# Glutathione S-transferase minibinder: the helix 2 interface

The target is a glutathione S-transferase from Alphaproteobacteria, possibly one domain of it.

Target sequence: MKLHWSPRSPFVRKVMITLHELGRVDEVTLMRNTVASHLPPNPAVLADNPLGKIPALVTDTTVLFDSRVICAFLNRDGALPDSIDAQRWQALADGGTDILLAWRTELARPQGQWTAITDSYGAKLRAVLSVLNAEADRLHATPFGPGHVAIICFLGQLDFRWGDSAWRDHFPQLAALDSVWAIRASVRATAIVNDNDDGNDLTAGELRFEKETP

Starting binder sequence: MRRRDDDDDDDDERLERLAEKIEEVLERFQERYDNPEGARIARWYLYAAAREMDDDEEFEEQVREFIRLLENRPANKNLVKMIKETFGIDD

Folding the sequences together gives this model.
């Protein structure tokens, strides 16, 4: 199978963690692609995925997208436990990752960021992190699966693009879980690498969490 | 019904030995200090390291990483000291 891939993509990382957890990395050939919302569509990706996004998995019979479908396909024998809770956590984390990616599109805006929408993004990201932190005991008690994979990739993207957020100081239970998950071979082997070959590295400013607003 | 896998038996014995050390440090810490959050986080991390690492050298490397994470907060100094003593960590 062939995977449209990048070492910087949080959704591609979900597929890579899943492949490592299943011991199936060798079944996939990686096709390095640069994709971002502020760039023209990548022709090689667009030929296989009409959404112009990565990951996209080329199988013998079809092309699969998005990361949720690809991970479910790879895990079809159920080796990673799945549940409604895992699906809910995946939806929450993927939604948080979508907000982070949409914020990067705002950073690329030549006229500057639309502050009303980036304020909304910040508020939603704080709410996502708050829910994950409050559910930390249940996350730890649940066997590792697709929900955890998505959360790891969300937090990894937050660290990669908002390295000054200090989110760990505000969400210590989630920070502890993140440290625990980082021990896994699959998580270490798939850490985001900024290969920065195209020079389109956009860095967000400070993402700060509210300290004392009544 | 029993099928033998000698590698599984060796892994079980190593995990049991590490679990005894993990519970030793947590029991000592909880007897002397009122920090249930530190104890919980240490339990999570140390058991995860015990399960994921293939040998004692790799486990020790993960314990050193955990110590580095804990040292960011002065409140963790006693937990760090006890982990170092229990697992024989020098630095």
């Amino acid at each position: 199978m062939k995977l449209h891939w990048s070492p910087r993509s949080p959704f591609v990382r979900k597929v890579m963690i899943t492949l490592h957890e299943l011991g199936r990395v060798d079944e996939v050939t990686l096709m390095r692609n640069t994709v971002a919302s502020h760039l023209p569509p990548n022709p090689a990706v667009l030929a296989d995925n009409p959404l112009g996004k990565i990951p996209a998995l080329v199988t013998d019979t079809t092309v699969l997208f998005d990361s949720r479908v690809i991970c479910a396909f790879l895990n079809r024998d159920g080796a990673l436990p799945d549940s409604i809770d895992a699906q809910r956590w995946q939806a929450l984390a993927d939604g948080g990752t979508d907000i982070l990616l949409a914020w990067r599109t705002e950073l690329a805006r030549p006229q500057g960021q639309w502050t009303a929408i980036t304020d909304s993004y910040g508020a939603k990201l704080r709410a996502v992190l708050s829910v994950l932190n409050a559910e930390a005991d249940r996350l730890h008690a649940t066997p590792f699966g697709p929900g955890h994979v998505a959360i790891i990739c969300f937090l990894g993207q937050l660290d990669f693009r908002w390295g000054d957020s200090a989110w760990r100081d505000h969400f210590p239970q989630l920070a502890a879980l993140d440290s625990v998950w980082a021990i896994r071979a699959s998580v270490r082997a798939t850490a985001i690498v900024n290969d920065n070959d195209d020079g389109n590295d956009l860095t967000a400013g400070e993402l700060r969490f509210e300290k004392e607003t009544p | 019904m029993r099928r033998r896998d000698d590698d599984d038996d060796d892994d079980d014995e190593r995990l049991e030995r590490l679990a005894e050390k993990i519970e030793e440090v947590l029991e000592r810490f909880q007897e002397r200090y009122d920090n249930p959050e530190g104890a919980r986080i240490a339990r999570w991390y140390l058991y995860a390291a015990a399960r994921e690492m293939d040998d004692d050298e790799e486990f020790e490397e993960q314990v050193r990483e955990f110590i580095r994470l804990l040292e960011n907060r002065p409140a963790n100094k006693n937990l760090v000291k006890m982990i170092k003593e229990t697992f024989g960590i020098d630095d």

The complexes described here are model-built, and every binding effect is a prediction read from those modelled interfaces, not a laboratory measurement.

## Helix 1

Round 1 makes a single mutation, Q30E, on the binder's helix 1. The variant is expected to bind about as well as the starting design, which remains the best design so far. Neither Q30 nor E30 has a steady contact with the target. The added negative charge probably sits too far from the interface to matter much.

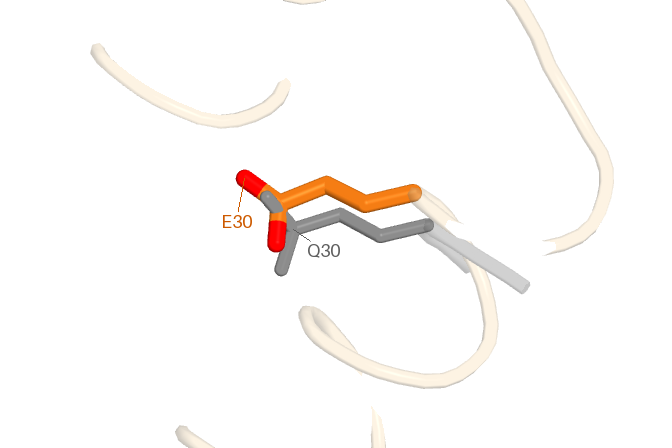
Q30E in close-up, with the old side chain gray and the new one orange; target residues would be blue, but none is close enough to be drawn. These views use one predicted model apiece and draw its polar contacts as dashes; the text counts only contacts that most of the models share.

## Helix 2 and its neighbours

Round 2 combines E37F, W44M and E52Q on helix 2 with Q62I on helix 3. Together they are expected to give a much weaker binder, and none is kept. In the best design so far, binder E37 hydrogen-bonds to target Q173, W44 packs against A136, H140, A176 and L177, E52 forms a salt bridge with R184, and Q62 rests on I183. The model finds no reliable placement for the new side chains. Losing the negative charge of E52 and the broad ring of W44 may both hurt, but the round cannot separate the four mutations.

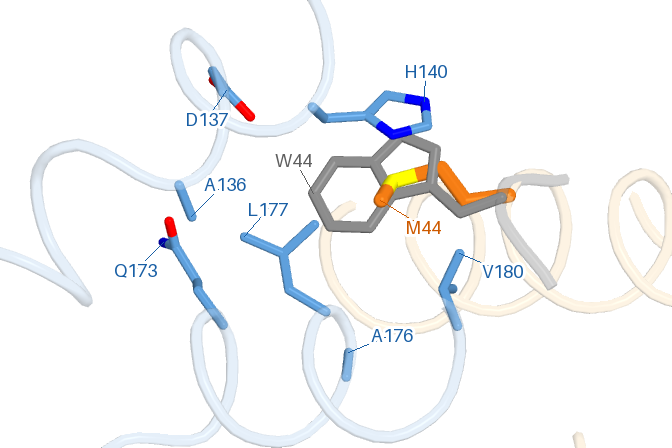
W44M beside target residues A136, D137, H140, Q173, A176, L177 and V180.

Round 3 pairs E52D with L69K on helix 3. A much weaker binder is expected, so the best design so far is unchanged. E52 starts with its salt bridge to R184 and packing on I183 and R184, while L69 only grazes S179. The variant's interface is not modelled with confidence. Aspartate keeps the negative charge but is shorter, which may make R184 harder to reach; the share due to L69K is unknown.

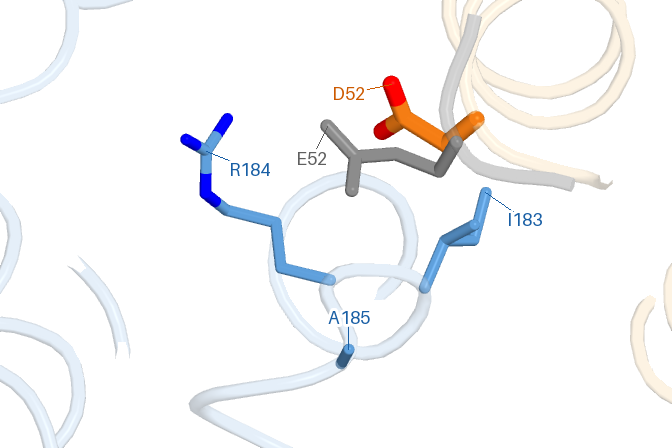
E52D beside target residues I183, R184 and A185.

Round 4 changes R51E on helix 2 and N78G on helix 4. This pair is expected to be a stronger binder, and both mutations are carried forward. Neither position has a steady target contact before or after, so the contacts do not explain the gain, nor do they show which mutation matters.

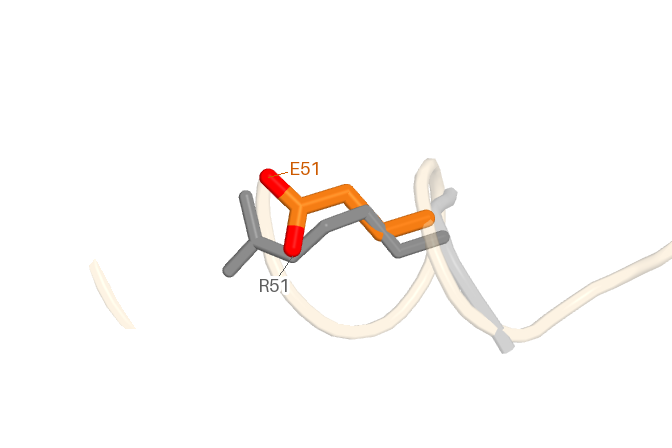
R51E in close-up, with no target residue near enough to be drawn.

Round 5 tests Y45R alone. It is expected to bind much more weakly, and Y45 stays. The tyrosine packs on target S179, V180 and I183, and the arginine still lies against all three. Nearby, however, W44 loses its packing on A176 and E52 loses its packing on R184. A likely reason is that a charged side chain suits the nonpolar surface of V180 and I183 less well than an aromatic ring.

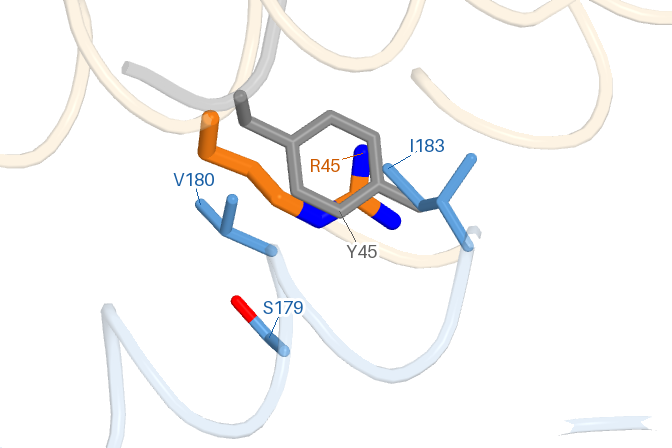
Y45R beside target residues S179, V180 and I183.

Round 6 tests R40K, also alone. The lysine version is expected to be a stronger binder and becomes the best design so far. R40 already has a salt bridge with target D137 and a hydrogen bond to Q173. K40 keeps both and adds some packing on D137. Both side chains are positively charged, which suits the acidic D137; the small change in contacts only partly accounts for the preference for lysine.

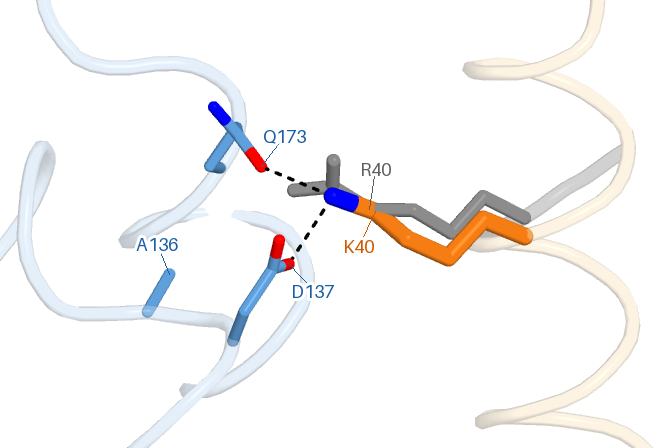
R40K beside target residues A136, D137 and Q173.

## Helix 3 and the loop after it

Round 7 brings four mutations: D6R in a loop, K21Q on helix 1, L69Q on helix 3 and R73K in a loop. The set is expected to be a stronger binder, and all four are carried forward. Positions 6 and 21 have no steady target contact in either version. Q69 replaces the slight touch of L69 with a hydrogen bond to S179, and K73 comes just within reach of D169. A polar side chain facing a serine is a plausible source of the gain, but the four mutations are not separated.

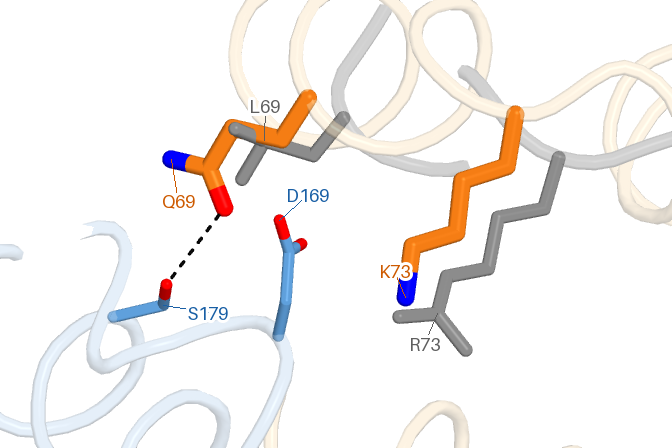
L69Q and R73K beside target residues D169 and S179.

## Helix 2 from E37 to A49

Round 8 tries E37N with A48R. The result is expected to be a much weaker binder, and the best design so far stands. E37 now both packs on and hydrogen-bonds to Q173, whereas N37 hardly reaches it. A48 lightly touches V180 and I183; R48 packs on them but brings a positive charge close to target R184. E52 loses its salt bridge with that same R184. Repulsion between like charges may contribute, alongside the shorter side chain at 37.

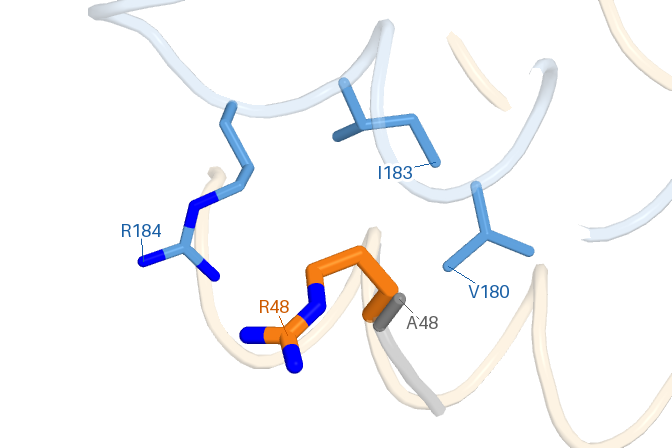
A48R beside target residues V180, I183 and R184.

Round 9 makes E37R, I41L, Y45L and A48R together. A much weaker binder is predicted, and no mutation is kept. The original side chains span Q173 (E37), A176 (I41) and the S179, V180 and I183 patch (Y45, with a light touch from A48). None of the replacements is placed with confidence. E37R reverses a charge and Y45L removes an aromatic ring, either of which could be costly, but the individual effects remain unknown.

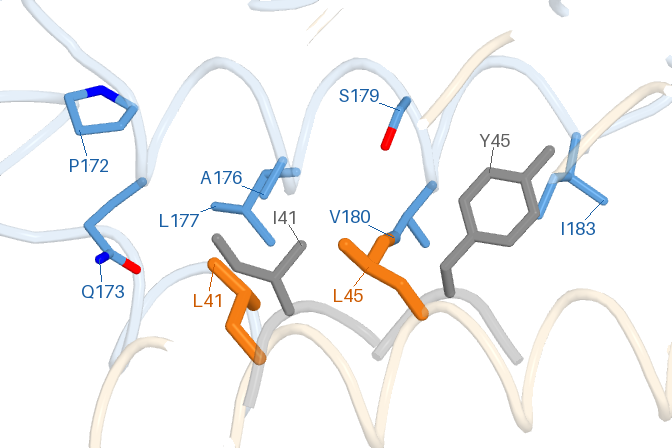
Y45L and I41L beside target residues P172, Q173, A176, L177, S179, V180 and I183.

Round 10 combines M1F and K73N in loops with Y45A and A49I on helix 2. Binding is expected to be much weaker, so the best design so far keeps its original residues. A45 only skims V180 and I183 and no longer meets S179. I49 gains packing on I183, F1 lightly touches A79, and N73 loses the faint contact with D169. E52 trades its salt bridge with R184 for a hydrogen bond to the backbone of A185, and W44 loses its packing on D137. The small alanine probably leaves much of the tyrosine's contact surface unfilled, and the gain at I49 does not make up for the combined losses.

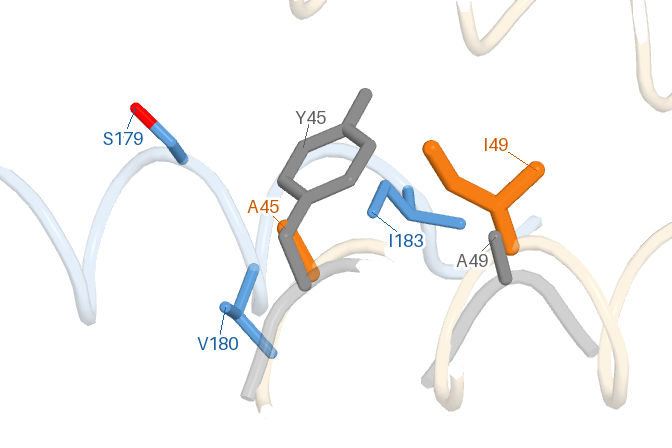
Y45A and A49I beside target residues S179, V180 and I183.

## Position 69 and the outer surface

Round 11 groups N35D, E51R, Q69L and G78D. This variant is expected to be a weaker binder, though the drop is smaller than in the previous round, and it is set aside. Positions 35, 51 and 78 have no steady target contact in either form. At position 69, leucine loses the hydrogen bond to S179 and returns to a slight touch. Leucine cannot replace that polar interaction through its side chain, which may explain part of the drop, but the other three mutations could also contribute.

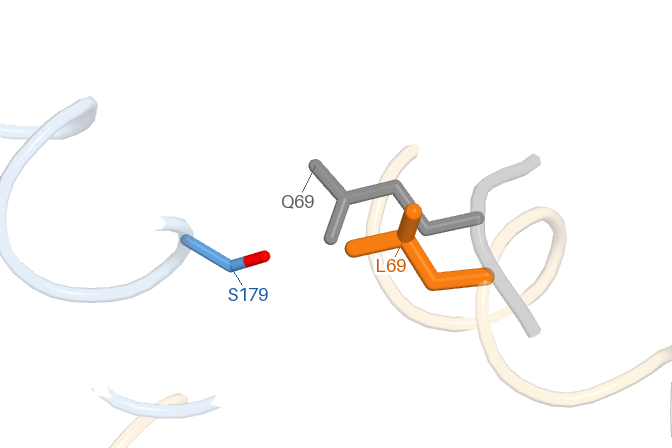
Q69L beside target residue S179.

## The D137 and Q173 side

Round 12 tests K40G by itself. It is expected to be a much weaker binder, and K40 stays. The lysine's salt bridge with D137 and hydrogen bond to Q173 both disappear, leaving no steady contact at this position. Glycine has no side chain to carry the positive charge, which is a likely reason for the large loss.

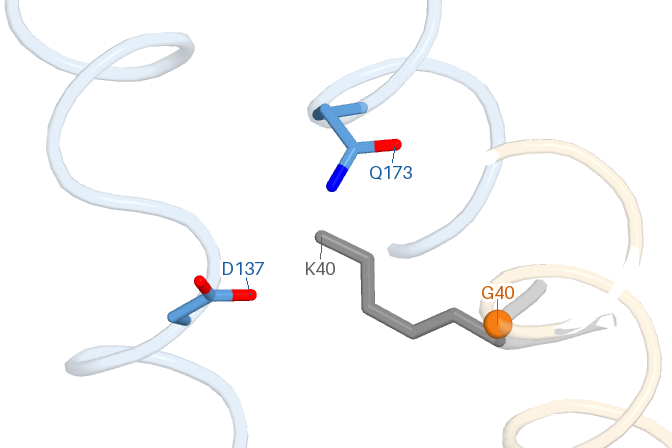
K40G beside target residues D137 and Q173.

Round 13 joins R2K, K40R, Y45I and E52D. The combination is predicted to bind much more weakly and is not adopted. R40 packs on D137 and keeps a hydrogen bond to Q173, but the salt bridge is gone. I45 only brushes V180, and D52 packs on I183 without its link to R184. I41 gains contacts with P172 and Q173, and W44 gains one with Q173 while losing A176; E37 loses its hydrogen bond to Q173. Position 2 has no steady contact. The weakened charge pairing at D137 and R184 may matter, but no single mutation can be blamed.

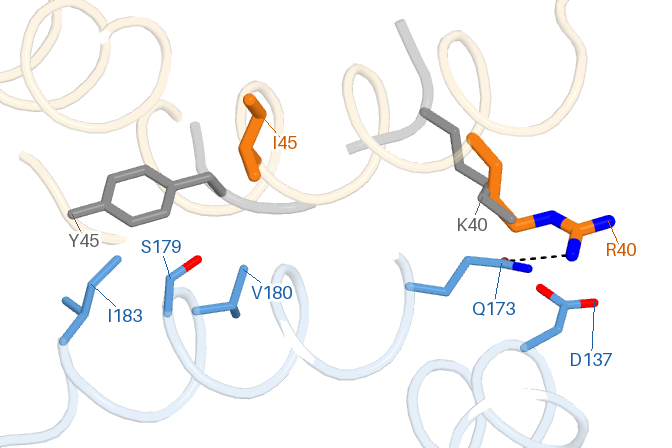
K40R and Y45I beside target residues D137, Q173, S179, V180 and I183.

Round 14 combines L18R on helix 1, K40R and W44R on helix 2, and Q69F on helix 3. Much weaker binding is expected, and the best design so far is retained. Here W44 packs on A136, D137, H140, A176 and L177 and hydrogen-bonds to H140, while Q69 hydrogen-bonds to S179. L18 has no steady contact. The new side chains have no dependable modelled positions. Replacing a large aromatic ring with a charged chain beside A136, A176 and L177 may be unfavourable, though the other mutations cloud the picture.

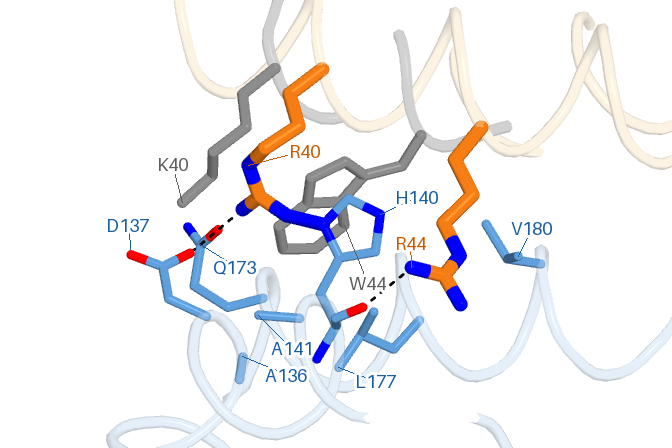
W44R and K40R beside target residues A136, D137, H140, A141, Q173, L177 and V180.

Round 15 changes neighbouring contacts with E37Q and K40L. The pair is expected to be a much weaker binder, and neither mutation is kept. Q37 shifts from Q173 to packing on P172, while L40 makes only slight contact with D137 and Q173. Leucine has no charge to pair with D137, a likely part of the loss; the effect of E37Q alone is not known.

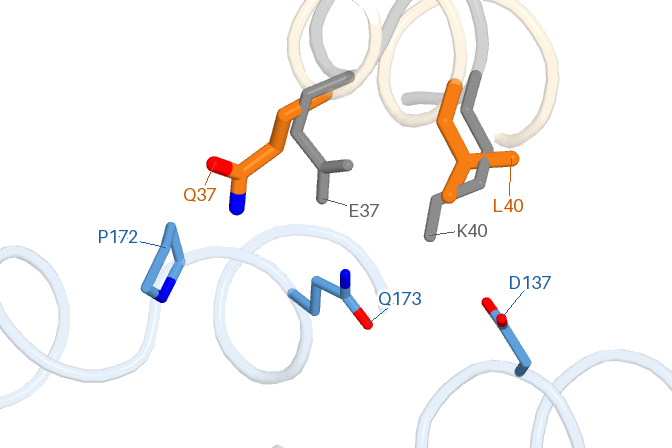
K40L and E37Q beside target residues D137, P172 and Q173.

## W44, A48 and the target's helices

Round 16 tests W44H alone. The histidine variant is expected to bind much more weakly, so W44 remains. The tryptophan's wide packing and its hydrogen bond to H140 are replaced by an interface the model cannot place reliably. Histidine is aromatic but smaller, so it probably covers less of this surface.

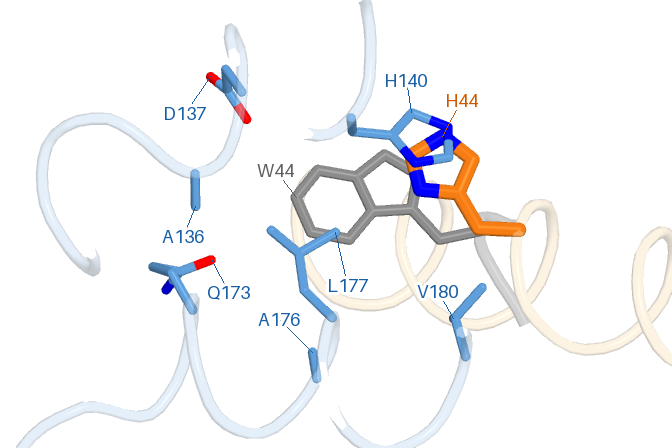
W44H beside target residues A136, D137, H140, Q173, A176, L177 and V180.

Round 17 combines M1W with A48V. No clear change in binding is expected, and the best design so far is left as it is. W1 has no steady target contact. V48 packs on V180 and I183, where A48 only touches them, but W44 loses its hydrogen bond to H140. That loss may offset the added nonpolar packing.

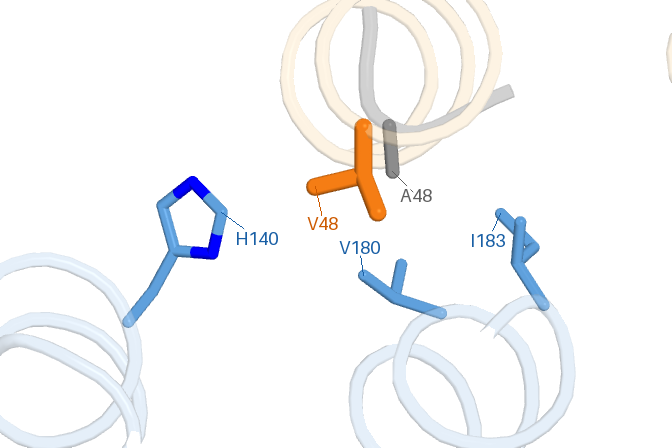
A48V beside target residues H140, V180 and I183.

## The complete interface

The overall best is the design reached in round 7, which carries D6R, K21Q, R40K, R51E, L69Q, R73K and N78G. It is expected to be a much stronger binder than the starting design, and its interface is modelled with confidence.

Final binder sequence: MRRRDRDDDDDDERLERLAEQIEEVLERFQERYDNPEGAKIARWYLYAAAEEMDDDEEFEEQVREFIRQLENKPANKGLVKMIKETFGIDD

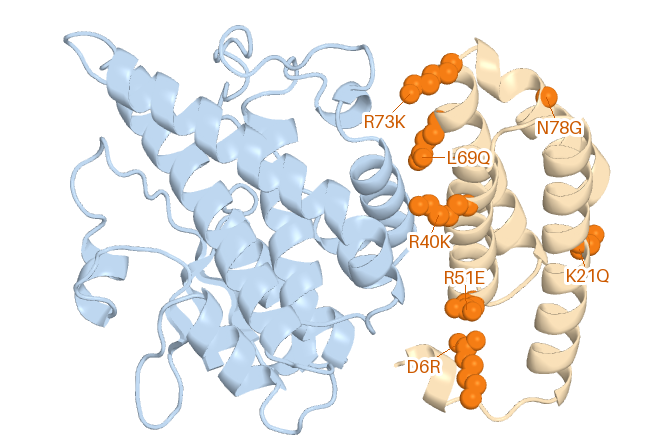
The whole final complex, with the target pale blue, the binder pale orange and the side chains that differ from the start shown as orange spheres.

## What this target wants from a binder

The predictions favor a binder whose helix 2 carries most of the interface. Position 44 needs a large aromatic side chain: tryptophan covers A136, D137, H140, A176 and L177, and histidine alone is predicted to be much worse. Position 45 favors tyrosine against S179, V180 and I183. Arginine alone is strongly disfavored there, and leucine, alanine and isoleucine appear only in losing combinations.

Position 40 needs a positive charge for D137, with lysine preferred to arginine in the direct comparison and glycine strongly disfavored. At position 52, glutamate is the safe choice for pairing with R184; aspartate and glutamine fare badly, but always alongside other mutations. Glutamate at 37, facing Q173, and isoleucine at 41, on A176, are also best kept, with the same caution.

On helix 3, glutamine at 69 suits S179, although its own contribution is never isolated. Q62 touches I183 and is changed only once, within a losing group. At position 48, a small or modest nonpolar side chain seems tolerable, while arginine near R184 is a risk. Finally, mutations away from the contacts can accompany a predicted gain, as R51E and N78G do, without the interface showing why.